# Designing a minibinder against a CdiI immunity protein domain-containing protein

Target sequence: MIDLEAIEPVHAELRPVYDRVLRTFSVQLWKDGEPGGIHGLTDNFRYADEPLEAIDAFLAERGVRALTGDEAVLLYAGLVHAKGGPDWEIFQMQLAAAEQL

Starting binder sequence: HLVEKAEKIVNTLSPLFEPIAAPLREAGDDEGVENARRQSHFLMKVALEKLIEQAKANGEDPGDIATVERILAAATRRHEIQTALAQQ

Folding the sequences together gives this model.
Amino acid sequence: MIDLEAIEPVHAELRPVYDRVLRTFSVQLWKDGEPGGIHGLTDNFRYADEPLEAIDAFLAERGVRALTGDEAVLLYAGLVHAKGGPDWEIFQMQLAAAEQL
Amino acid sequence: HLVEKAEKIVNTLSPLFEPIAAPLREAGDDEGVENARRQSHFLMKVALEKLIEQAKANGEDPGDIATVERILAAATRRHEIQTALAQQ
């Protein structure tokens, strides 16, 4: 399953990735259907919030605008979902409460 | 009004963590506890940031905005301390 994130002004897509062997998160950038880089490839991101801290700088270096708050939530959710299991179930519970606000 | 909204966000989201964390802790799932804690903080942070952004766009009272920013800063400080402790 591929989570698609549309980032303007180019047709950019962020694909959240979880490596089950390394137990690390990363984010693949695709620009106009071509590989644009991997955020976190060697950073050993253990938790889903870690890739979010430097994502804007990674995108800026590659000519892509910063994420909006809503886009950051979608990326975070995509990372948690890529890992799946209990973390995903717990996130859905907490998100449901947050959405009632 | 704005500060009341921020307080409602904190009062709604803060109590969610411990009921989730307790059974994970009992099972010895320290990674699961840390994941749940980070998820709770992330949701708190984005809700408060959204509220601040909307308040600025609406031209709400600068003093009230500053109060909400301090609430967000306190949540961020707590998260940083808890993250550092979890890494020991």
């Amino acid at each position: 399953m591929i989570d698609l994130e549309a980032i303007e002004p180019v047709h950019a897509e962020l694909r959240p990735v979880y490596d089950r062997v390394l137990r690390t998160f990363s984010v693949q950038l695709w620009k106009d259907g071509e590989p644009g880089g991997i955020h976190g490839l060697t950073d050993n991101f253990r938790y889903a919030d870690e890739p979010l801290e430097a994502i804007d700088a990674f995108l800026a270096e590659r000519g892509v605008r910063a994420l909006t708050g809503d886009e950051a939530v979608l990326l975070y959710a995509g990372l948690v979902h890529a890992k799946g299991g209990p973390d995903w179930e717990i996130f859905q519970m907490q998100l449901a409460a947050a959405e009632q606000l | 009004h704005l500060v009341e909204k921020a307080e409602k966000i904190v009062n709604t989201l803060s109590p969610l963590f411990e009921p989730i964390a307790a059974p994970l802790r009992e099972a010895g799932d320290d990674e699961g506890v840390e994941n749940a804690r980070r998820q709770s903080h992330f949701l708190m942070k984005v809700a408060l940031e959204k509220l601040i952004e909307q308040a600025k766009a609406n031209g709400e009272d600068p003093g009230d905005i500053a109060t909400v920013e301090r609430i967000l800063a306190a949540a961020t400080r707590r998260h940083e301390i808890q993250t550092a402790l979890a890494q020991q």

The target is a CdiI immunity protein domain-containing protein, possibly represented here by a single domain, and the binder is a helical miniprotein of 88 residues. All structures and binding outcomes here are computed, not measured.

## The site

The site is mostly helical. Target Val73, Tyr76, Ile90, Phe91, Leu95, Ala98 and Leu101 offer nonpolar surface, with the polar Gln94 among them. The target also presents charged residues, Arg23, Arg46, Asp49, Asp70 and Asp87, and an aromatic ring on a loop, Tyr47.

Binder helix 2 supplies both charged and nonpolar contacts, while helix 1 lies against the target's C-terminal stretch. Each candidate is made from the best design so far and compared with it. Below, residues belong to the binder unless marked as the target's.

## Phe42 to Ala

Changing Phe42 to Ala sharply reduces predicted binding. In helix 2, the phenyl ring rests against target Val73 and Tyr76. With only a methyl group there, the binder cannot be placed reliably on the target, which suggests that the ring is an anchor. Phe42 stays.

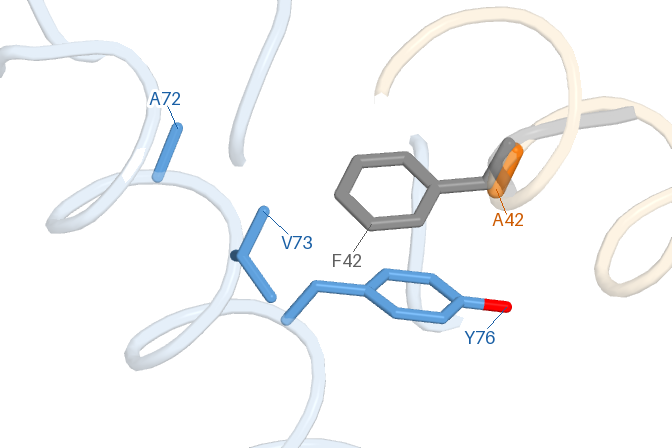
Phe42 to Ala, with the old side chain in gray, the new one in orange, and target Ala72, Val73 and Tyr76 in blue. The close-ups each come from a single predicted structure, whose polar contacts are dashed; the description keeps to bonds found in a majority of the models.

## Leu43 to Gly

With Leu43 to Gly, predicted affinity falls steeply. This helix 2 leucine fits against target Phe91, Gln94 and Leu95, whereas glycine makes no lasting contact. Phe42 gains target Leu52, but Leu13, Ile20 and Glu31 each lose contacts. Glycine probably leaves a hollow in the interface and may also loosen the helix, so the leucine is retained.

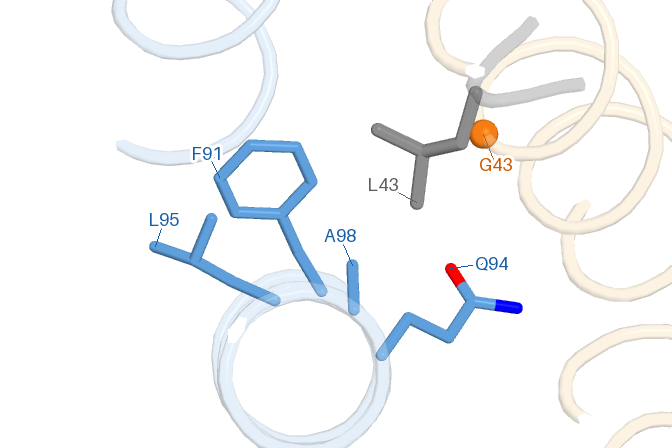
Leu43 to Gly beside target Phe91, Gln94, Leu95 and Ala98.

## Glu31 to Trp

The candidate carrying Glu31 to Trp comes out behind in the prediction. Glu31, in helix 2, forms salt bridges with target Arg23 and Arg46 and touches target Tyr47. Tryptophan lies against target Arg46 and Tyr47 but cannot pair with a charge. Its bulky ring may be a poor match for this polar patch, and it is not adopted.

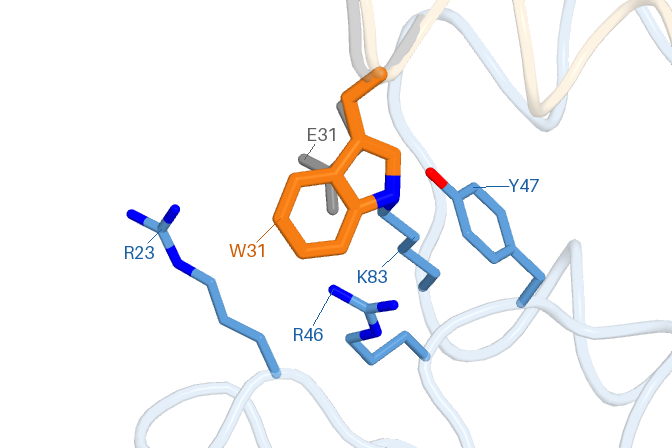
Glu31 to Trp with target Arg23, Arg46, Tyr47 and Lys83.

## Arg38 to Glu

Predicted binding is greatly reduced by Arg38 to Glu. From helix 2, the arginine lies along target Tyr47 and forms a salt bridge with target Asp49. The candidate has no dependable bound arrangement, plausibly because it removes that pairing and sets one carboxylate near another. Arg38 stays.

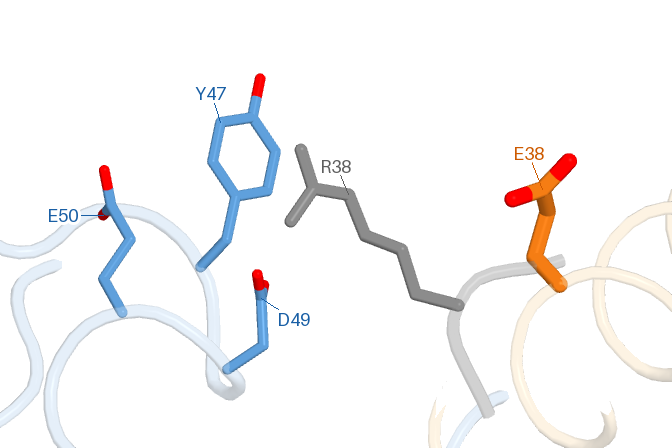
Arg38 to Glu near target Tyr47, Asp49 and Glu50.

## Leu24 to Gly, Glu34 to Asn, Ala36 to Lys and Arg38 to Glu

Together, Leu24 to Gly, Glu34 to Asn, Ala36 to Lys and Arg38 to Glu come out far behind in the prediction. Beforehand, Leu24 in helix 1 grazes target Ile90. In helix 2, Glu34 touches target Tyr47, Ala36 brushes target Ile90 and Gln94, and Arg38 pairs with target Asp49. Afterwards, the binder's position is uncertain. Arg38 to Glu does this alone, so we learn little about the other substitutions, and none is kept.

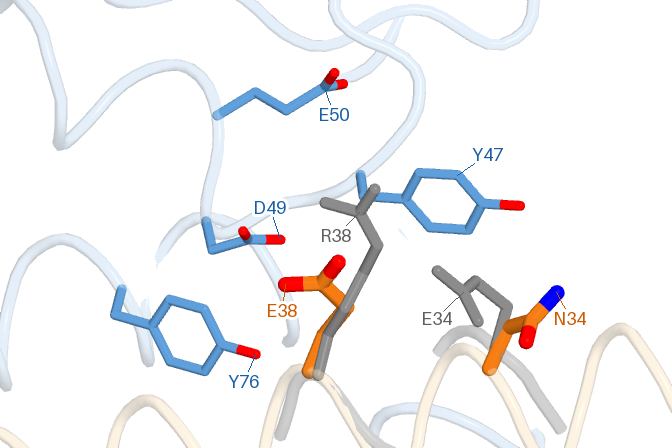
Arg38 to Glu and Glu34 to Asn, overlaid on the earlier design's pose, with target Tyr47, Asp49, Glu50 and Tyr76.

## His79 to Asn

With His79 to Asn, predicted affinity rises. The histidine, in helix 3, only just reaches target Asp49, and the asparagine has no persistent partner on the target. The contacts do not explain the gain. This candidate becomes the best design so far.

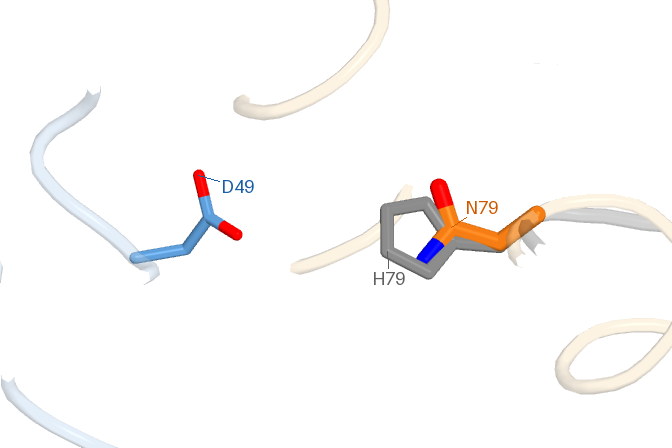
His79 to Asn with target Asp49.

## Asn35 to Ser

Changing Asn35 to Ser greatly improves predicted binding. At this helix 2 position, both residues touch target Tyr47 and hydrogen-bond to target Asp87, but serine no longer presses against that aspartate. Leu24 now settles onto target Pro86 and Ile90, and Glu31 adds packing against target Arg46, while Ile20 loses target Gln94.

A reasonable inference is that the shorter side chain keeps the hydrogen bond while letting nearby surfaces fit more closely. Ser35 is carried forward with Asn79.

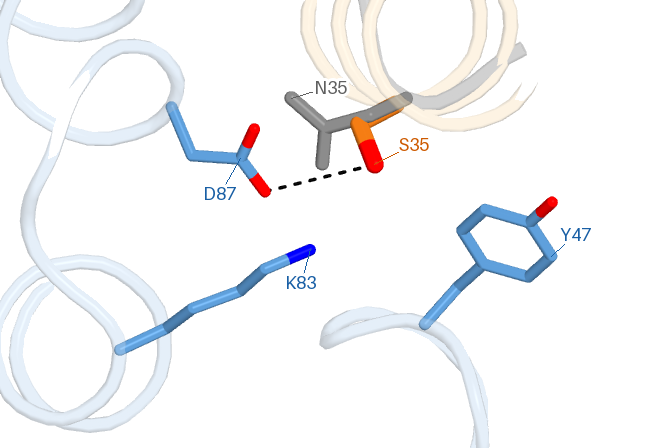
Asn35 to Ser among target Tyr47, Lys83 and Asp87.

## Glu34 to Lys

The candidate with Glu34 to Lys comes out far behind in the prediction. Either side chain reaches from helix 2 to target Tyr47, but the surroundings shift. Leu24 leaves target Pro86 and Ile90, and Ile20 regains target Gln94. Glu31 loses its salt bridge to target Arg23 and gains a hydrogen bond to target Tyr47. Positive charge may be unwelcome near the target's arginines. Glu34 is retained.

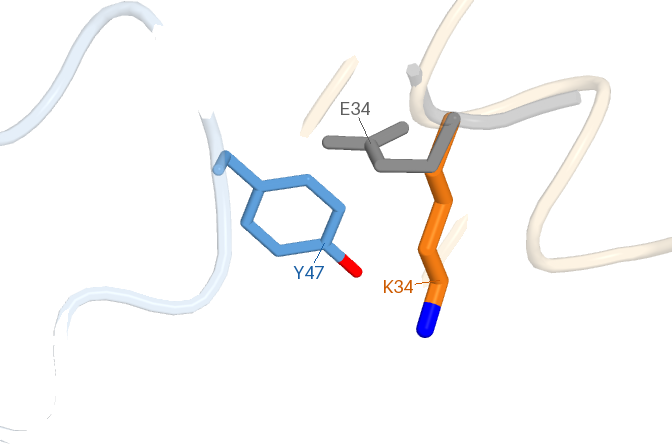
Glu34 to Lys beside target Tyr47.

## Leu24 to Val, Arg38 to Tyr, Phe42 to Leu and Leu43 to Arg

Combining Leu24 to Val, Arg38 to Tyr, Phe42 to Leu and Leu43 to Arg makes predicted affinity fall sharply. No trustworthy complex emerges. The substitutions shorten the side chain on target Pro86 and Ile90, remove the charged partner of target Asp49, take the ring off target Val73 and Tyr76, and put a charge where leucine met target Phe91 and Leu95. Any of these could contribute, and the set is dropped.

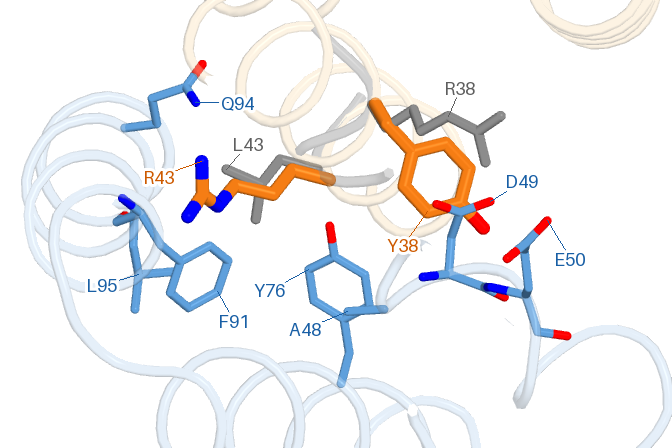
Leu43 to Arg and Arg38 to Tyr, overlaid on the earlier design's pose, with target residues including Asp49, Tyr76, Phe91, Gln94 and Leu95.

## Gln39 to Ala

Gln39 to Ala strongly reduces predicted binding. From the middle of helix 2, glutamine hydrogen-bonds to target Gln94 and to the backbone of target Asp87 and Phe91. Alanine keeps the packing against target Tyr76 and Phe91, and a backbone hydrogen bond to target Tyr76 appears, but the original hydrogen bonds vanish. New contacts from Phe42 to target Ala72 and from Val46 to target Gly69 apparently cannot replace that network. Gln39 stays.

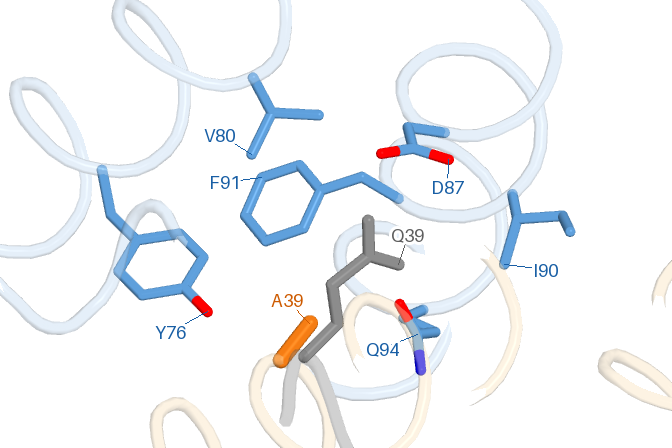
Gln39 to Ala with target Tyr76, Val80, Asp87, Ile90, Phe91 and Gln94.

## Arg38 to His

Predicted affinity falls a long way with Arg38 to His. The arginine's contacts with target Tyr47 and Asp49 give way to a complex too uncertain to interpret. Histidine is shorter and mostly neutral, so avoiding a negative charge is evidently not enough: the position seems to need reach, positive charge or both. Arginine is kept.

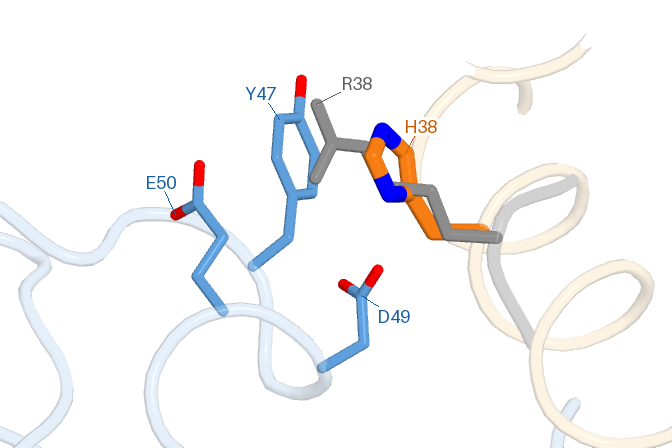
Arg38 to His near target Tyr47, Asp49 and Glu50.

## Ala36 to Tyr

Changing Ala36 to Tyr puts the candidate far behind in the prediction. Ala36, in helix 2, has a backbone hydrogen bond to target Gln94, which tyrosine replaces with packing against target Ile90 and Gln94. Thr12 and Ser40 gain contacts, but Leu13, Leu16 and Leu24 lose target Leu101, Gln94 and Pro86, respectively. The large ring may nudge helix 1 out of place. Ala36 remains.

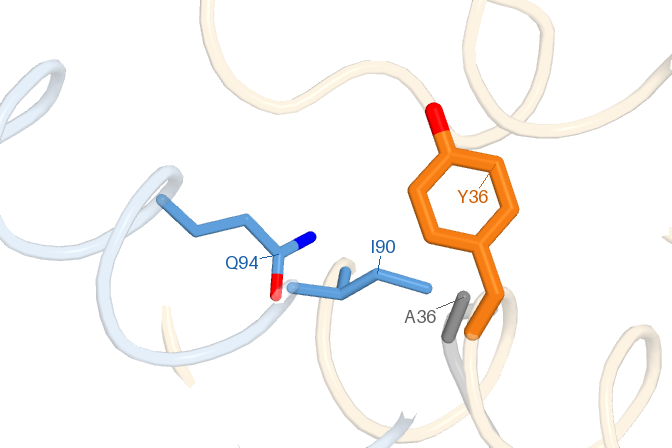
Ala36 to Tyr beside target Ile90 and Gln94.

## Ala86 to Arg

With Ala86 to Arg, predicted binding is greatly reduced. Alanine, near the end of helix 3, has no regular contact with the target, while arginine hydrogen-bonds to target Tyr47. Ile20 gains target Gln94, but Leu16, Leu24 and Glu31 lose packing against target Gln94, Pro86 and Arg46, respectively. The new bond may come at the expense of the wider fit, and the substitution is left out.

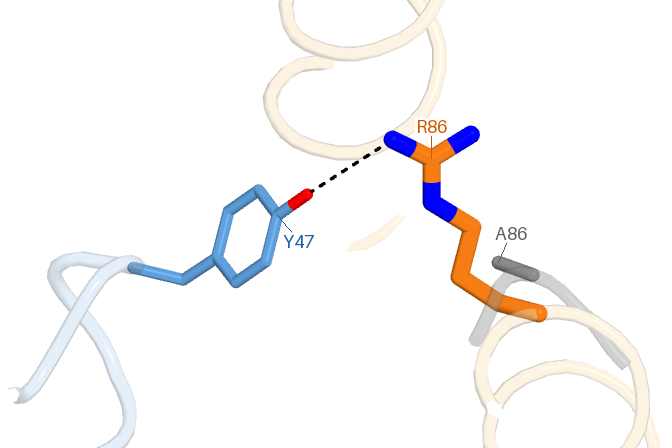
Ala86 to Arg with target Tyr47.

## Leu13 to Glu, Phe17 to Ser, Ala21 to Val and Ser35 to Asn

The combination of Leu13 to Glu, Phe17 to Ser, Ala21 to Val and Ser35 to Asn comes out far behind in the prediction. In helix 1, Leu13 rests on target Ala98 and Leu101, whereas glutamate only skims target Gln94 and Ala98. Positions 17 and 21 have little contact before or after. Asn35 again presses on target Asp87, and Leu24 loses target Pro86 and Ile90.

Undoing the serine substitution probably contributes, given its earlier effect alone, but its share cannot be separated from the helix 1 changes. None is carried forward.

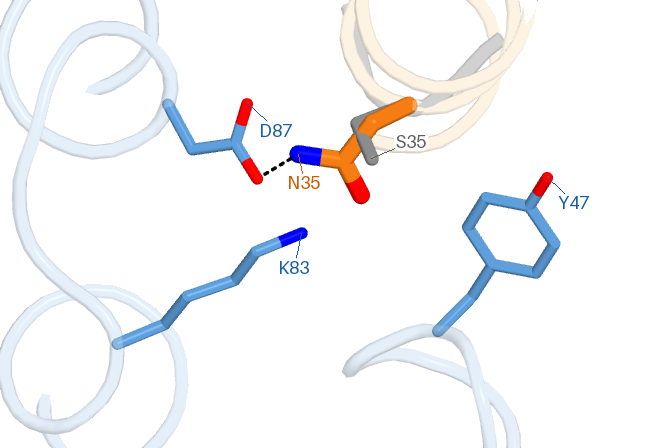
Ser35 to Asn among target Tyr47, Lys83 and Asp87.

## Ser40 to Asn

Ser40 to Asn leaves predicted binding essentially unchanged. Serine in helix 2 hardly reaches target Gln94, and the longer asparagine hydrogen-bonds to it. Ile20 also gains that residue, while Leu24 loses target Pro86 and Ser35 loses target Tyr47. The gains and losses may cancel, and Ser40 stays.

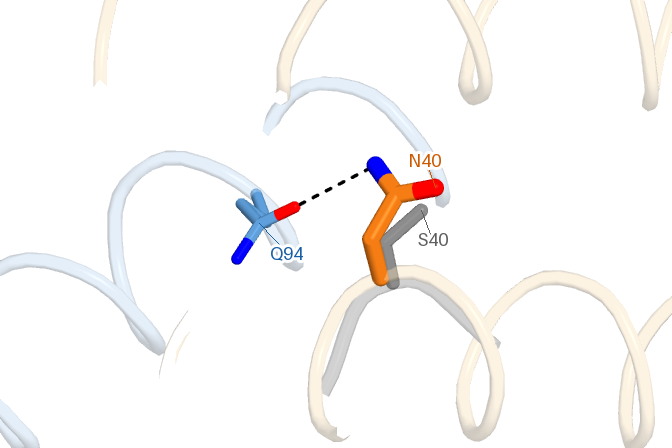
Ser40 to Asn beside target Gln94.

## Phe42 to Leu

With Phe42 to Leu, predicted affinity falls sharply. As with alanine, removing the ring from target Val73 and Tyr76 leaves the binder without a well-defined placement. Leucine is hydrophobic too, so the ring's size and flat shape probably matter. This substitution could by itself account for the result of the earlier combination containing it. Phe42 is retained.

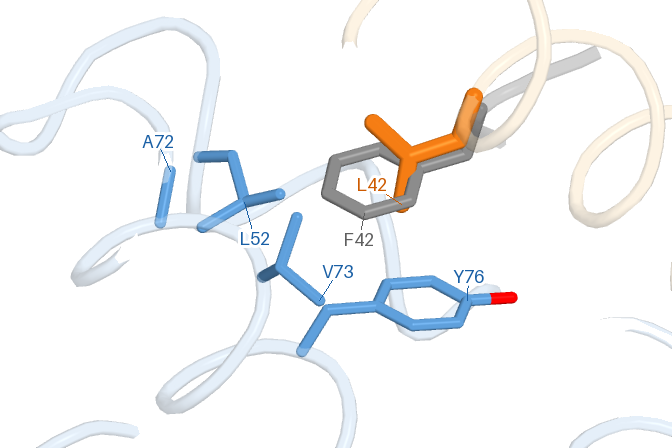
Phe42 to Leu with target Leu52, Ala72, Val73 and Tyr76.

## Pro19 to Glu, Glu26 to Lys, Ile52 to Arg and Gln82 to Glu

Together, Pro19 to Glu, Glu26 to Lys, Ile52 to Arg and Gln82 to Glu come out ahead in the prediction. Positions 19 and 26 are in helix 1, 52 is in helix 2 and 82 is in helix 3, and none consistently touches the target before or after. Ile20 gains target Gln94, while Leu13 loses target Leu101 and Leu24 loses target Pro86 and Ile90.

These contacts offer no clear explanation. Removing a proline may regularize helix 1, and charged residues may suit the exposed surface, but no single substitution can be credited. All four enter the best design so far.

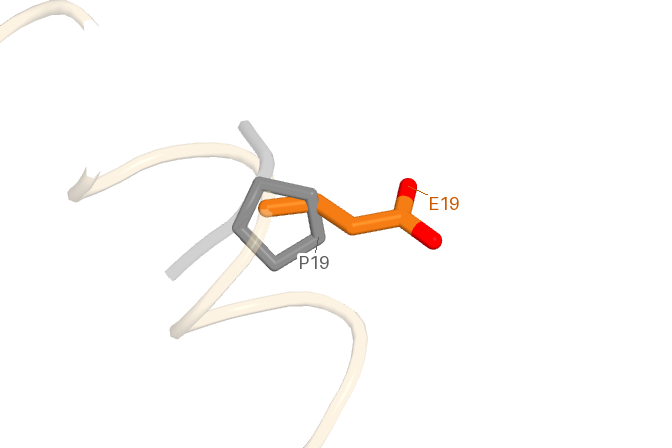
Pro19 to Glu, with no target residue near enough to be drawn.

## Glu31 to Asp

Predicted binding is about the same after Glu31 to Asp. The shorter side chain loses the salt bridges to target Arg23 and Arg46 and only brushes target Tyr47. Those bridges therefore seem dispensable in this design, suggesting that tryptophan's earlier cost owes more to its bulk or nonpolar character. Glu31 stays.

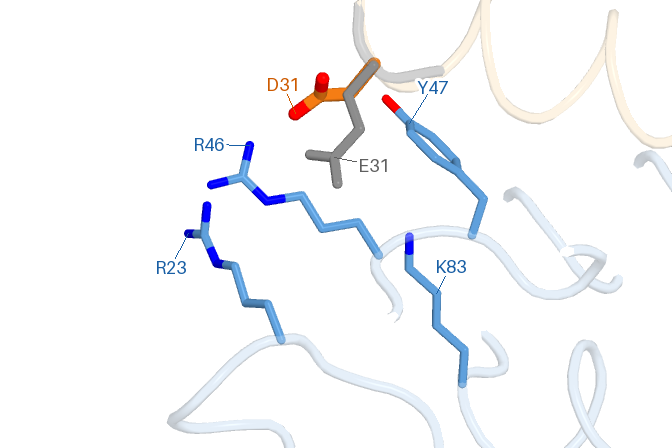
Glu31 to Asp with target Arg23, Arg46, Tyr47 and Lys83.

## Glu31 to Asp, Ser40 to Lys, Val46 to Ile and Lys56 to Arg

The candidate combining Glu31 to Asp, Ser40 to Lys, Val46 to Ile and Lys56 to Arg, all in helix 2, comes out roughly level in the prediction. Here Asp31 forms a salt bridge with target Arg46 and a hydrogen bond with target Tyr47. As before, position 40 grazes target Gln94, position 46 rests on target Val73, and position 56 has no stable contact. The largely preserved interface fits the outcome, and the set is not adopted.

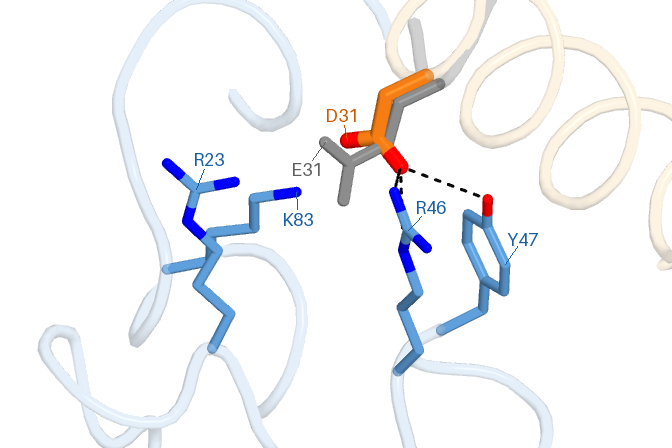
Glu31 to Asp in the combined candidate, near target Arg23, Arg46, Tyr47 and Lys83.

## The resulting design

The best design overall carries Pro19 to Glu, Glu26 to Lys, Asn35 to Ser, Ile52 to Arg, His79 to Asn and Gln82 to Glu. It comes out far ahead of the starting binder in the prediction, and its interface is modelled with confidence.

Final binder sequence: HLVEKAEKIVNTLSPLFEEIAAPLRKAGDDEGVESARRQSHFLMKVALEKLREQAKANGEDPGDIATVERILAAATRRNEIETALAQQ

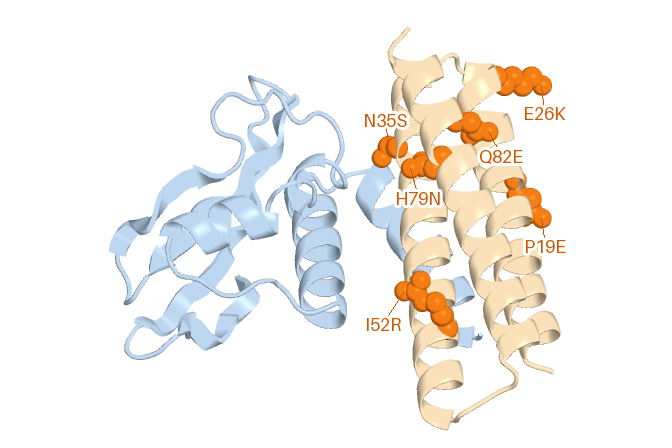
The whole final complex, with the target in pale blue, the binder in pale orange and the side chains that differ from the start as orange spheres.

## What this target wants from a binder

The predictions favor an interface carried by helix 2. Its nonpolar anchors are an aromatic Phe42 against target Leu52, Val73 and Tyr76, and an aliphatic Leu43 against target Phe91, Gln94 and Leu95. Its polar anchors are a long, positive Arg38 for target Asp49, and Gln39 for hydrogen bonds to target Gln94 and the nearby backbone.

Small residues are favored at positions 35 and 36, with serine hydrogen-bonding to target Asp87 and alanine beside target Gln94. Near target Tyr47, either acidic residue serves at position 31, and glutamate is preferred to lysine at 34. Helix 1 adds largely nonpolar cover from target Ile90 to Leu101, and Lys50 pairs with target Asp70, though these contacts are not tested in isolation.

The predictions argue against shrinking the anchors, removing the charge at 38, placing large rings at 31 or 36, and introducing positive side chains at 34 or 86. An added hydrogen bond does not guarantee higher predicted affinity, while substitutions outside the direct interface can raise it.